# An antibody Fv against a ref(2)P-like protein

A tyrosine projects from a helix of the ref(2)P-like protein of *Anastrepha ludens*, with an aspartate beside it and a pair of arginines a little farther along. This patch is the target of an antibody Fv. All structures and binding effects described here are computed, and none is measured.

Target sequence: MTPLKITFANAIRKLNFYIRNRPQDYECLKQQLDYHLFGRRNLPKCELELYWIDQDSDEIYVLNSDDYIVFQYKCGAEGHLFAVPKAVKNEGKET

Starting Fv: VH: EVQLVESGGGLIQPGGSLRLSCAASGLTISDDYMHWVRQAPGKGLEWVSVLTYSGYIDYADSVKGRFTISRNNSKNTLYLQMNSLRAEDTAIYYCARLGKGRFDSWGQGTLVTVSS VL: DIQMTQSPSSVSASVGDRVTITCRASQGVDDYLAWYQQKPGKAPQLLIYAADKLQSGVPPRFSGSGSGTDFTLTITSLQPEDFASYYCQQSYGDPPITFGGGTKVEIK

Folding the sequences together gives this model.
């Protein structure tokens, strides 16, 4: 099974952990991040910006399913995603 | 205020099947991180499965492929379908909500005994 | 999986005693550690969350401390209702949430 390293950071906390079974698609990724960050680790629910760092040290954002497919193709066995809260907005939010 | 009530436990032979139910009031199962946790007689607690509001499902390795977690939102009820039961599945099964890194609501449990 | 090792497995104590229970994680769990009390025939009940925060309604004689890998639950003046089993639980690691093996607090 191919793991995925997650680095989460907000103004107060920085967390590093592994998801042992790399999510197969972007929806699964979002569902697992929700559970691992907001369910298990007592973080305030928020929208996340996701990115990875490529061979040229560029930040490459994961905004949709196609971006996640590219990440999976490029990262190989050593996948590492960074997650940060999106800027706070006054948008409708389901809860 | 919150109540979780498990049912469906009983005595079953190895290889049999049971379906556990957890009826909830005071919380909405489809809004939460719902879990099954079990406790073998005289033993400690073991996580079994999770079903989150967003649809994420996972299982302990010991039950993967034999147990299926599900819910019925209109009945506010969580389920655990247990197939191919083994003697080591004998336990009290609790339904529990995980909130903010802890299990803050537990049902009373339902006993499953798997014996020849 | 993150293994949670509790000690002691049991302790005999008298009313009024100070009881200390320890929990060690096989890898760091930050402060994502909870403590539960379980009386015979009952479901576990949450005592401490986030390593050191008291759940609402829990008497102040219970306290938690620690971070990372080493955690402690302390009962400063044991009461008759405190004779029970106690479990730590981590929620930091991957899918298996894991519990300590338990500590039974018995009347001396």
């Amino acid at each position: 099974m191919t793991p995925l390293k997650i680095t989460f950071a907000n103004a107060i906390r920085k967390l590093n952990f592994y998801i042992r079974n790399r999510p197969q698609d972007y929806e699964c990724l979002k569902q697992q991040l929700d559970y691992h960050l907001f369910g298990r680790r007592n973080l305030p629910k928020c929208e996340l910006e996701l990115y990875w760092i490529d061979q040229d040290s560029d930040e490459i954002y994961v905004l949709n399913s196609d971006d996640y497919i590219v990440f999976q193709y490029k990262c190989g066995a050593e996948g590492h995603l960074f997650a940060v809260p999106k800027a706070v907005k006054n948008e409708g939010k389901e809860t | 205020e919150v109540q979780l009530v498990e049912s469906g436990g009983g005595l079953i032979q190895p290889g049999g099947s049971l379906r556990l139910s957890c009826a909830a009031s005071g919380l909405t199962i489809s809004d939460d991180y719902m879990h099954w946790v079990r406790q073998a007689p005289g033993k400690g607690l073991e996580w079994v499965s999770v079903l989150t509001y967003s649809g994420y499902i996972d299982y302990a390795d010991s039950v993967k492929g034999r147990f299926t977690i599900s819910r019925n939102n209109s009945k506010n009820t969580l389920y655990l379908q247990m197939n191919s039961l083994r003697a080591e599945d004998t336990a009290i099964y609790y339904c529990a909500r995980l909130g903010k890194g802890r299990f803050d609501s537990w049902g009373q449990g339902t006993l499953v005994t798997v014996s020849s | 999986d993150i293994q949670m090792t509790q000690s002691p497995s049991s302790v005999s104590a008298s009313v009024g005693d100070r009881v200390t229970i320890t929990c060690r994680a096989s890898q760091g769990v930050d402060d994502y550690l909870a403590w539960y009390q379980q009386k015979p025939g009952k479901a576990p009940q949450l005592l401490i969350y986030a390593a050191d925060k008291l759940q609402s309604g829990v008497p102040p004689r219970f306290s938690g401390s620690g971070s990372g890998t080493d955690f402690t639950l302390t009962i400063t003046s044991l009461q008759p209702e405190d004779f029970a089993s106690y479990y730590c639980q981590q929620s930091y690691g991957d899918p298996p949430i894991t519990f300590g093996g338990g500590t039974k607090v018995e009347i001396k």

Binder residues are marked HC (heavy chain) or LC (light chain), and unmarked residues belong to the target. Numbering runs sequentially along each chain, without an antibody scheme.

At the start, HC Y33, HC H35, HC V50, HC T52 and HC Y56 surround the target's Y35, while the light chain faces R13, R40 and R41. Each round applies several swaps to the baseline, the best design so far.

## 1. HC S54N and LC S91D/Y92F

The binder is changed by HC S54N and LC S91D/Y92F, and predicted binding strengthens. In CDR-H2, HC N54 keeps a backbone hydrogen bond with Q31 and adds packing against it. In CDR-L3, LC D91 exchanges hydrogen bonds with R40 for a salt bridge. LC F92, lacking a hydroxyl, releases the N16 backbone but keeps its backbone bond to R41. Closer packing or charge pairing may explain the gain. This variant becomes the baseline.

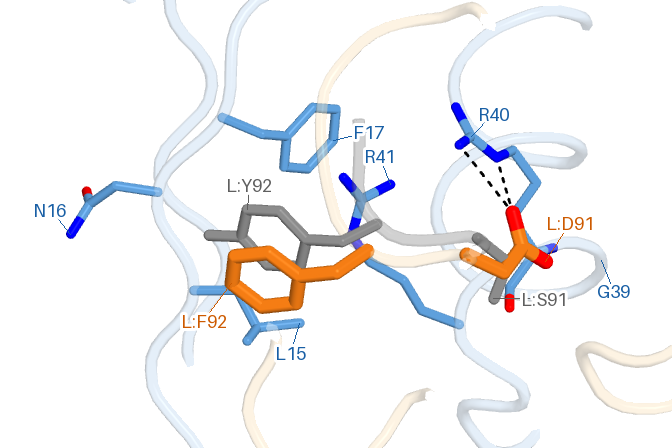
LC S91D/Y92F near N16, R40 and R41, with old side chains gray, new ones orange and target residues blue. In every panel, a dashed line is a polar contact in that particular model; some don't hold up in repeat predictions, and the text doesn't count them.

## 2. HC V50A/Y53E/D58T

Consider HC V50A/Y53E/D58T, which greatly worsens modelled binding. In the baseline, HC V50 rests against Y35, HC Y53 hydrogen-bonds to D34 and K45, and HC D58 grazes R20 and N21. The variant cannot be placed reliably, but alanine may leave a gap beside Y35, and glutamate may repel D34.

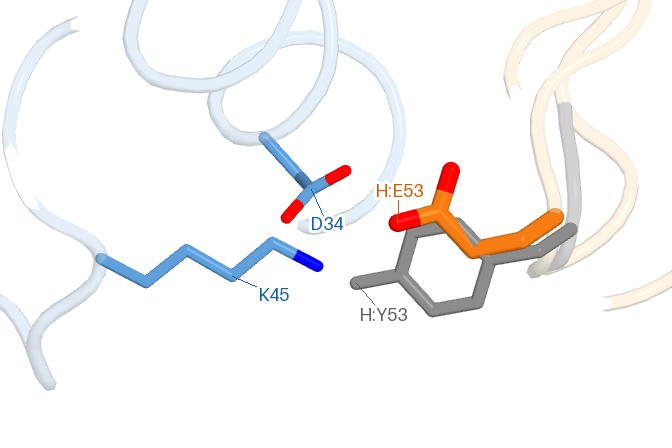
HC Y53E beside D34 and K45, overlaid on the baseline pose.

## 3. HC Y33T/Y56F and LC P95E

Here is what HC Y33T/Y56F with LC P95E does: it sharply lowers predicted affinity. HC T33 still touches Y35 but loses the tyrosine's hydrogen bond to D34 and packing with G39, probably for lack of reach. HC F56 retains Q32 and Y35 but leaves Q31. LC E95 trades packing against H36 for a backbone bond to R40. Elsewhere, LC Y32 loses its packing with R13, and LC F92 its bond to R41.

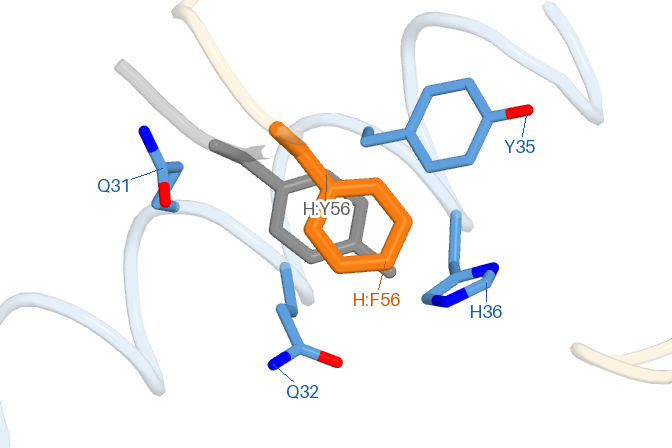
HC Y56F among Q31, Q32 and Y35.

## 4. HC Y33E and LC D94N/P96Y

The variant with HC Y33E and LC D94N/P96Y is expected to bind far less tightly than the baseline. No dependable structure emerges. LC D94 and LC P96 lie at the margin of the interface, whereas HC Y33 bonds to D34. An acid in that spot is a plausible liability, though the CDR-L3 swaps could also reshape their loop.

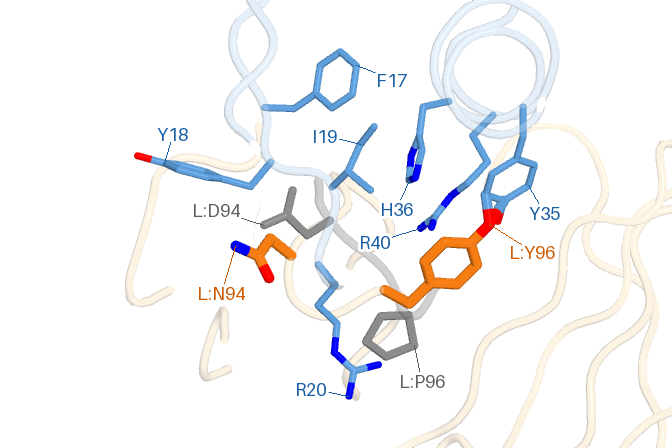
LC D94N/P96Y near Y18, I19 and R40.

## 5. HC Y53H/L98V and LC Y32L

With HC Y53H/L98V and LC Y32L, computed binding deteriorates. HC H53 holds D34 but loses K45. HC V98 gives up the leucine's contact with R40 and only brushes G39. LC L32 still lies against R41, but the tyrosine's hydrogen bonds to R13 and the R41 backbone are gone. The smaller side chains seem to fall short of their partners, and a new backbone bond from LC P96 to R40 does not compensate.

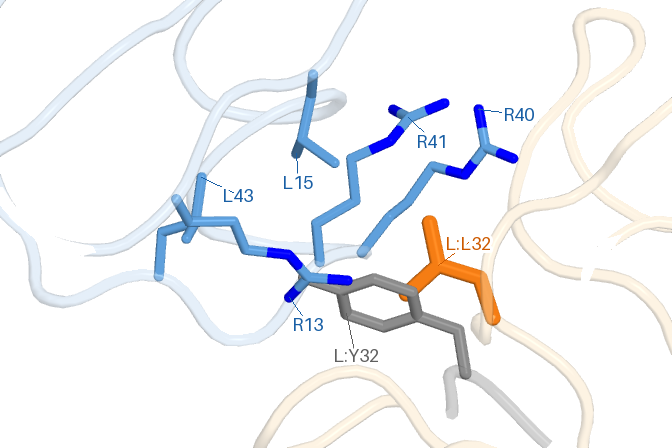
LC Y32L beside R13 and R41.

## 6. HC Y33R/H35A/N54T

In this model, HC Y33R/H35A/N54T appears to leave the Fv much worse at binding. Its position on the target is unresolved. HC Y33 and HC H35 normally line the space around Y35, and HC N54 meets Q31. Removing both rings may dismantle the seat for Y35.

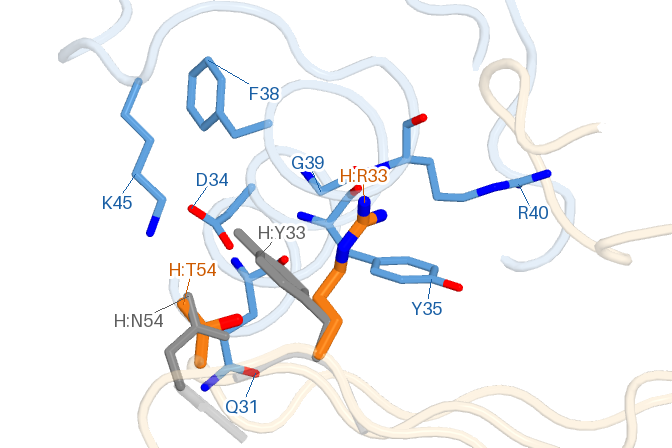
HC Y33R/N54T near Q31, D34 and Y35, overlaid on the baseline pose.

## 7. HC Y59K/L98Y and LC G93L

The swaps are HC Y59K/L98Y and LC G93L, and what follows is a large predicted impairment, with no trustworthy pose. In the baseline, HC Y59 makes a backbone bond with R20, HC L98 packs against R40, and LC G93 makes a backbone bond with that same arginine. Added bulk may crowd R40, or the light-chain loop may need glycine's flexibility.

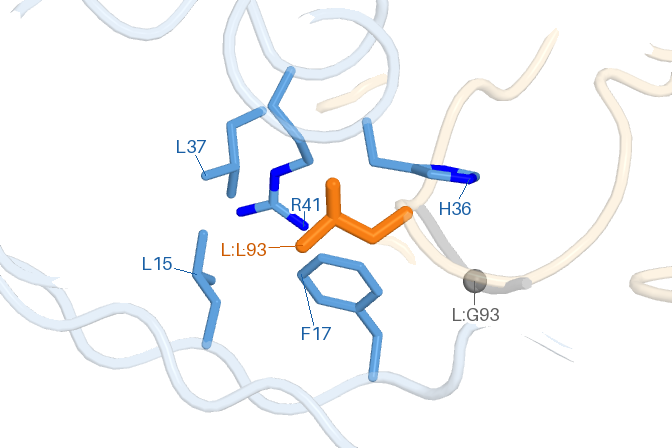
LC G93L near F17, H36 and R41.

## 8. HC Y33W/G101S and LC D94R

Consider HC Y33W/G101S with LC D94R, which severely weakens computed binding and leaves the complex ill defined. Tryptophan is aromatic but may be unable to reproduce the bond from HC Y33 to D34. Serine could disturb the backbone-to-backbone bond between HC G101 and G39, and LC R94 would bring positive charge toward R40.

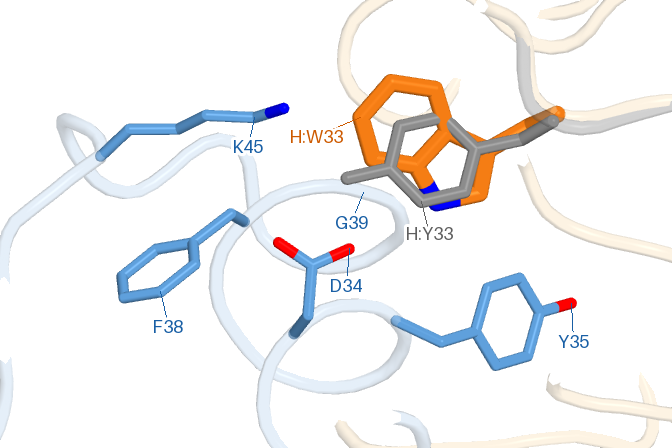
HC Y33W beside D34, Y35 and G39, overlaid on the baseline pose.

## 9. HC Y53F/Y59R/G101L

HC Y53F/Y59R/G101L lowers predicted affinity by a wide margin. Without a hydroxyl, HC F53 only skims D34 and K45. HC L101 leans on R41 and N42 but forfeits the backbone bond with G39, while HC R59 preserves the one with R20. HC H35 also parts from Y35, and HC Y56 from Q31. The new packing seems a poor substitute for the lost hydrogen bonds.

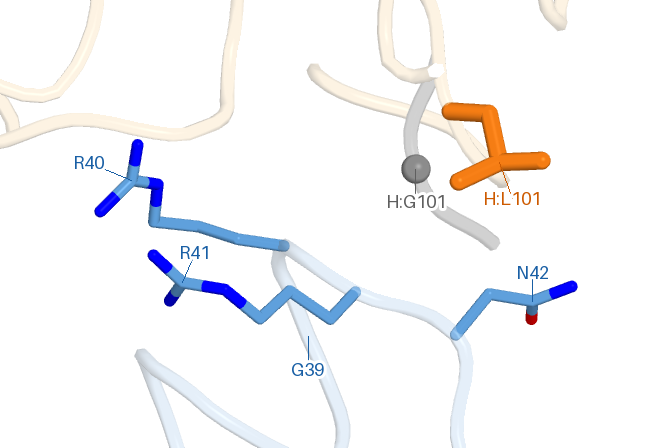
HC G101L beside G39, R41 and N42.

## 10. HC Y33H/H35Y and LC P96I

The variant with HC Y33H/H35Y and LC P96I is predicted to bind much less tightly, and no clear arrangement is found. Both heavy-chain swaps alter neighbours of the target's Y35, one shrinking and one growing, which suggests that rings alone do not ensure a fit. Replacing LC P96, which scarcely meets R40, might also loosen CDR-L3.

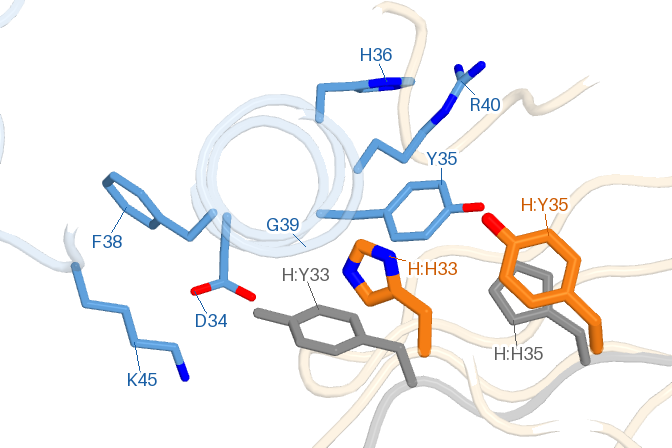
HC Y33H/H35Y around the target's D34 and Y35, overlaid on the baseline pose.

## 11. HC Y56W and LC D91Y/I97G

With HC Y56W and LC D91Y/I97G, modelled binding persists about unchanged. HC W56 covers Q31, Q32 and Y35 as the tyrosine does. LC Y91 replaces the salt bridge and packing at R40 with a backbone bond, and LC G97 sheds only marginal contacts. The salt bridge thus looks dispensable, unless another swap offsets its loss. The round 1 design remains the baseline.

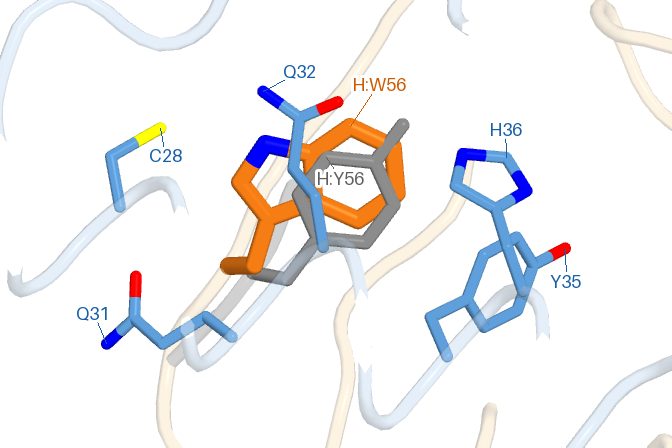
HC Y56W among Q31, Q32 and Y35.

## 12. HC Y33H/L98T/K100R

In this model, HC Y33H/L98T/K100R appears to leave the Fv worse at binding. HC H33 keeps Y35 but loses D34 and G39, as threonine does in round 3. HC T98 withdraws from R40, while HC R100 settles against N42. HC H35 and HC V50 lose their packing with Y35, as does HC N54 with Q31. The looser hold on the helix probably outweighs new bonds from HC D58 to N21 and LC P96 to R40.

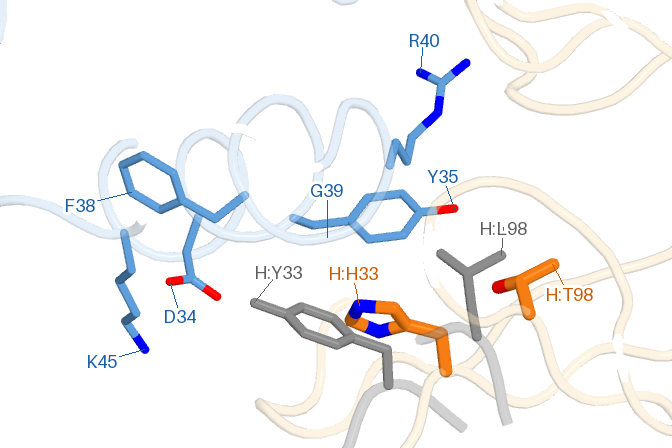
HC Y33H/L98T near D34, Y35, G39 and R40.

## 13. HC Y53F/L98Y and LC G93F

The binder is changed by HC Y53F/L98Y and LC G93F, and a steep fall in predicted binding follows. The new contacts cannot be assigned. Phenylalanine lacks the hydroxyl that HC Y53 offers to D34 and K45. As in round 7, HC L98 and LC G93 are enlarged together, so crowding around R40 is plausible but cannot be traced to either.

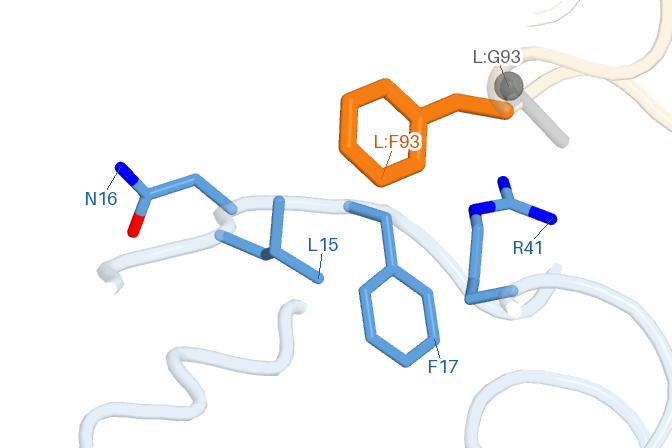
LC G93F near L15, F17 and R41.

## 14. HC G55Y and LC P95T/I97M

Consider HC G55Y with LC P95T/I97M, which tends to leave computed binding alone. HC Y55 and LC M97 stay as peripheral as the residues they replace, which may explain the tolerance. LC T95 exchanges packing against H36 for a hydrogen bond to R20, and HC H35 loses touch with Y35. These swaps are not carried forward.

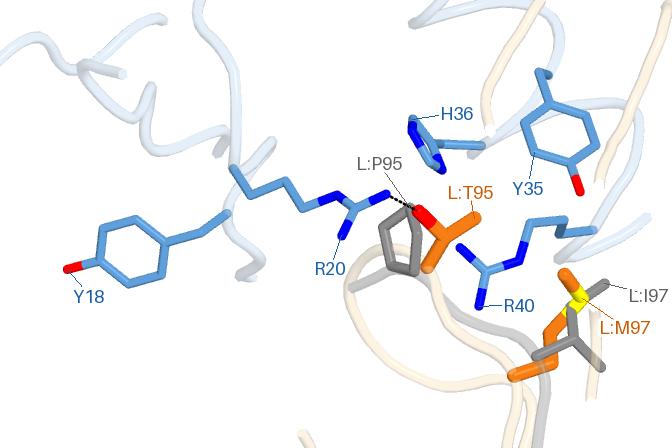
LC P95T/I97M near R20, Y35, H36 and R40.

## 15. HC Y33R/D58S and LC G93I

Here is what HC Y33R/D58S with LC G93I does: it greatly reduces expected affinity, leaving no credible pose. HC D58 contributes little contact in the baseline. Suspicion therefore falls on the loss of HC Y33 from D34, Y35 and G39, and on a branched side chain where LC G93 brings its backbone up to R40.

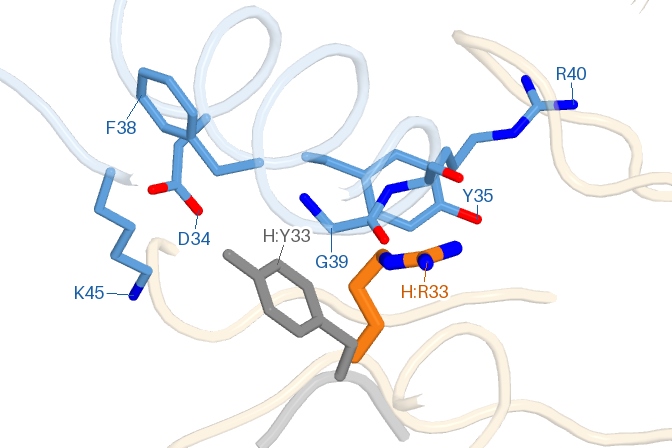
HC Y33R beside D34, Y35 and G39, overlaid on the baseline pose.

## 16. LC D91N/F92D/P95D

The LC D91N/F92D/P95D variant is predicted to bind more tightly than the baseline. LC N91 gives up the salt bridge but stays packed against R40, hydrogen-bonding to its side chain and backbone. LC D92 forms a salt bridge with R41 in place of a backbone bond, and LC D95 leaves H36 for a backbone bond with R40. A more acidic loop plausibly suits the paired arginines, though no single swap can be credited. This variant becomes the baseline.

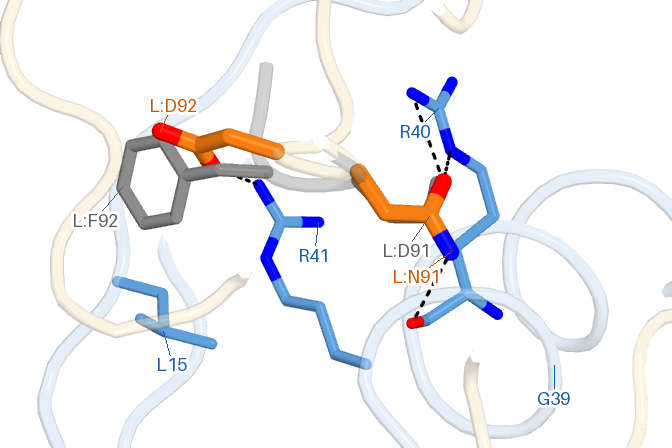
LC D91N/F92D beside R40 and R41.

## The resulting design and the target's preferences

The best design overall comes from round 16. It carries HC S54N and LC S91N/Y92D/P95D, and its predicted binding is far better than that of the starting Fv.

Final Fv: VH: EVQLVESGGGLIQPGGSLRLSCAASGLTISDDYMHWVRQAPGKGLEWVSVLTYNGYIDYADSVKGRFTISRNNSKNTLYLQMNSLRAEDTAIYYCARLGKGRFDSWGQGTLVTVSS VL: DIQMTQSPSSVSASVGDRVTITCRASQGVDDYLAWYQQKPGKAPQLLIYAADKLQSGVPPRFSGSGSGTDFTLTITSLQPEDFASYYCQQNDGDDPITFGGGTKVEIK

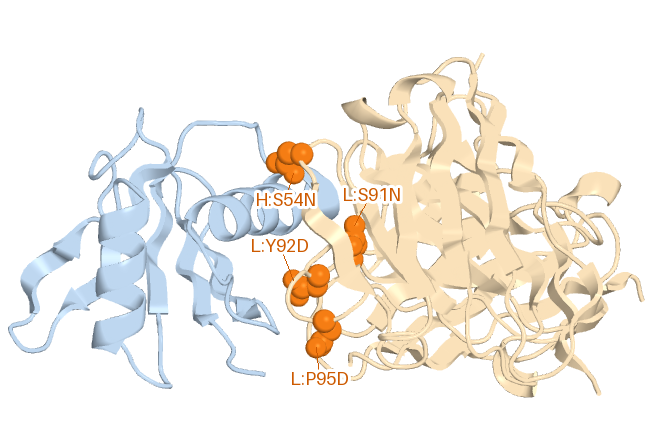
The whole final complex, with the target pale blue, the binder pale orange and the side chains changed from the start as orange spheres.

Because swaps are always tested in groups, preferences at single positions are inferences. At the helix, the predictions favor tyrosines at HC 33 and HC 53, both hydrogen-bonding to D34, and a snug enclosure of Y35 completed by HC H35, HC V50, HC T52 and a large aromatic at HC 56. HC N54 suits Q31, while HC D58 and HC D61 pair with R20 in the final model.

Around R40 and R41, they favor leucine at HC 98, tyrosine at LC 32 and a polar, acidic CDR-L3, with asparagine at LC 91 and aspartates at LC 92 and LC 95. LC D31 pairs with R13. The marginal positions HC 55 and LC 97 appear tolerant of change.

The predictions argue against replacing HC Y33 or HC Y53, even with other aromatics, against resizing HC L98, and against adding side chains at HC G101 or LC G93, where the binder meets the target with its backbone.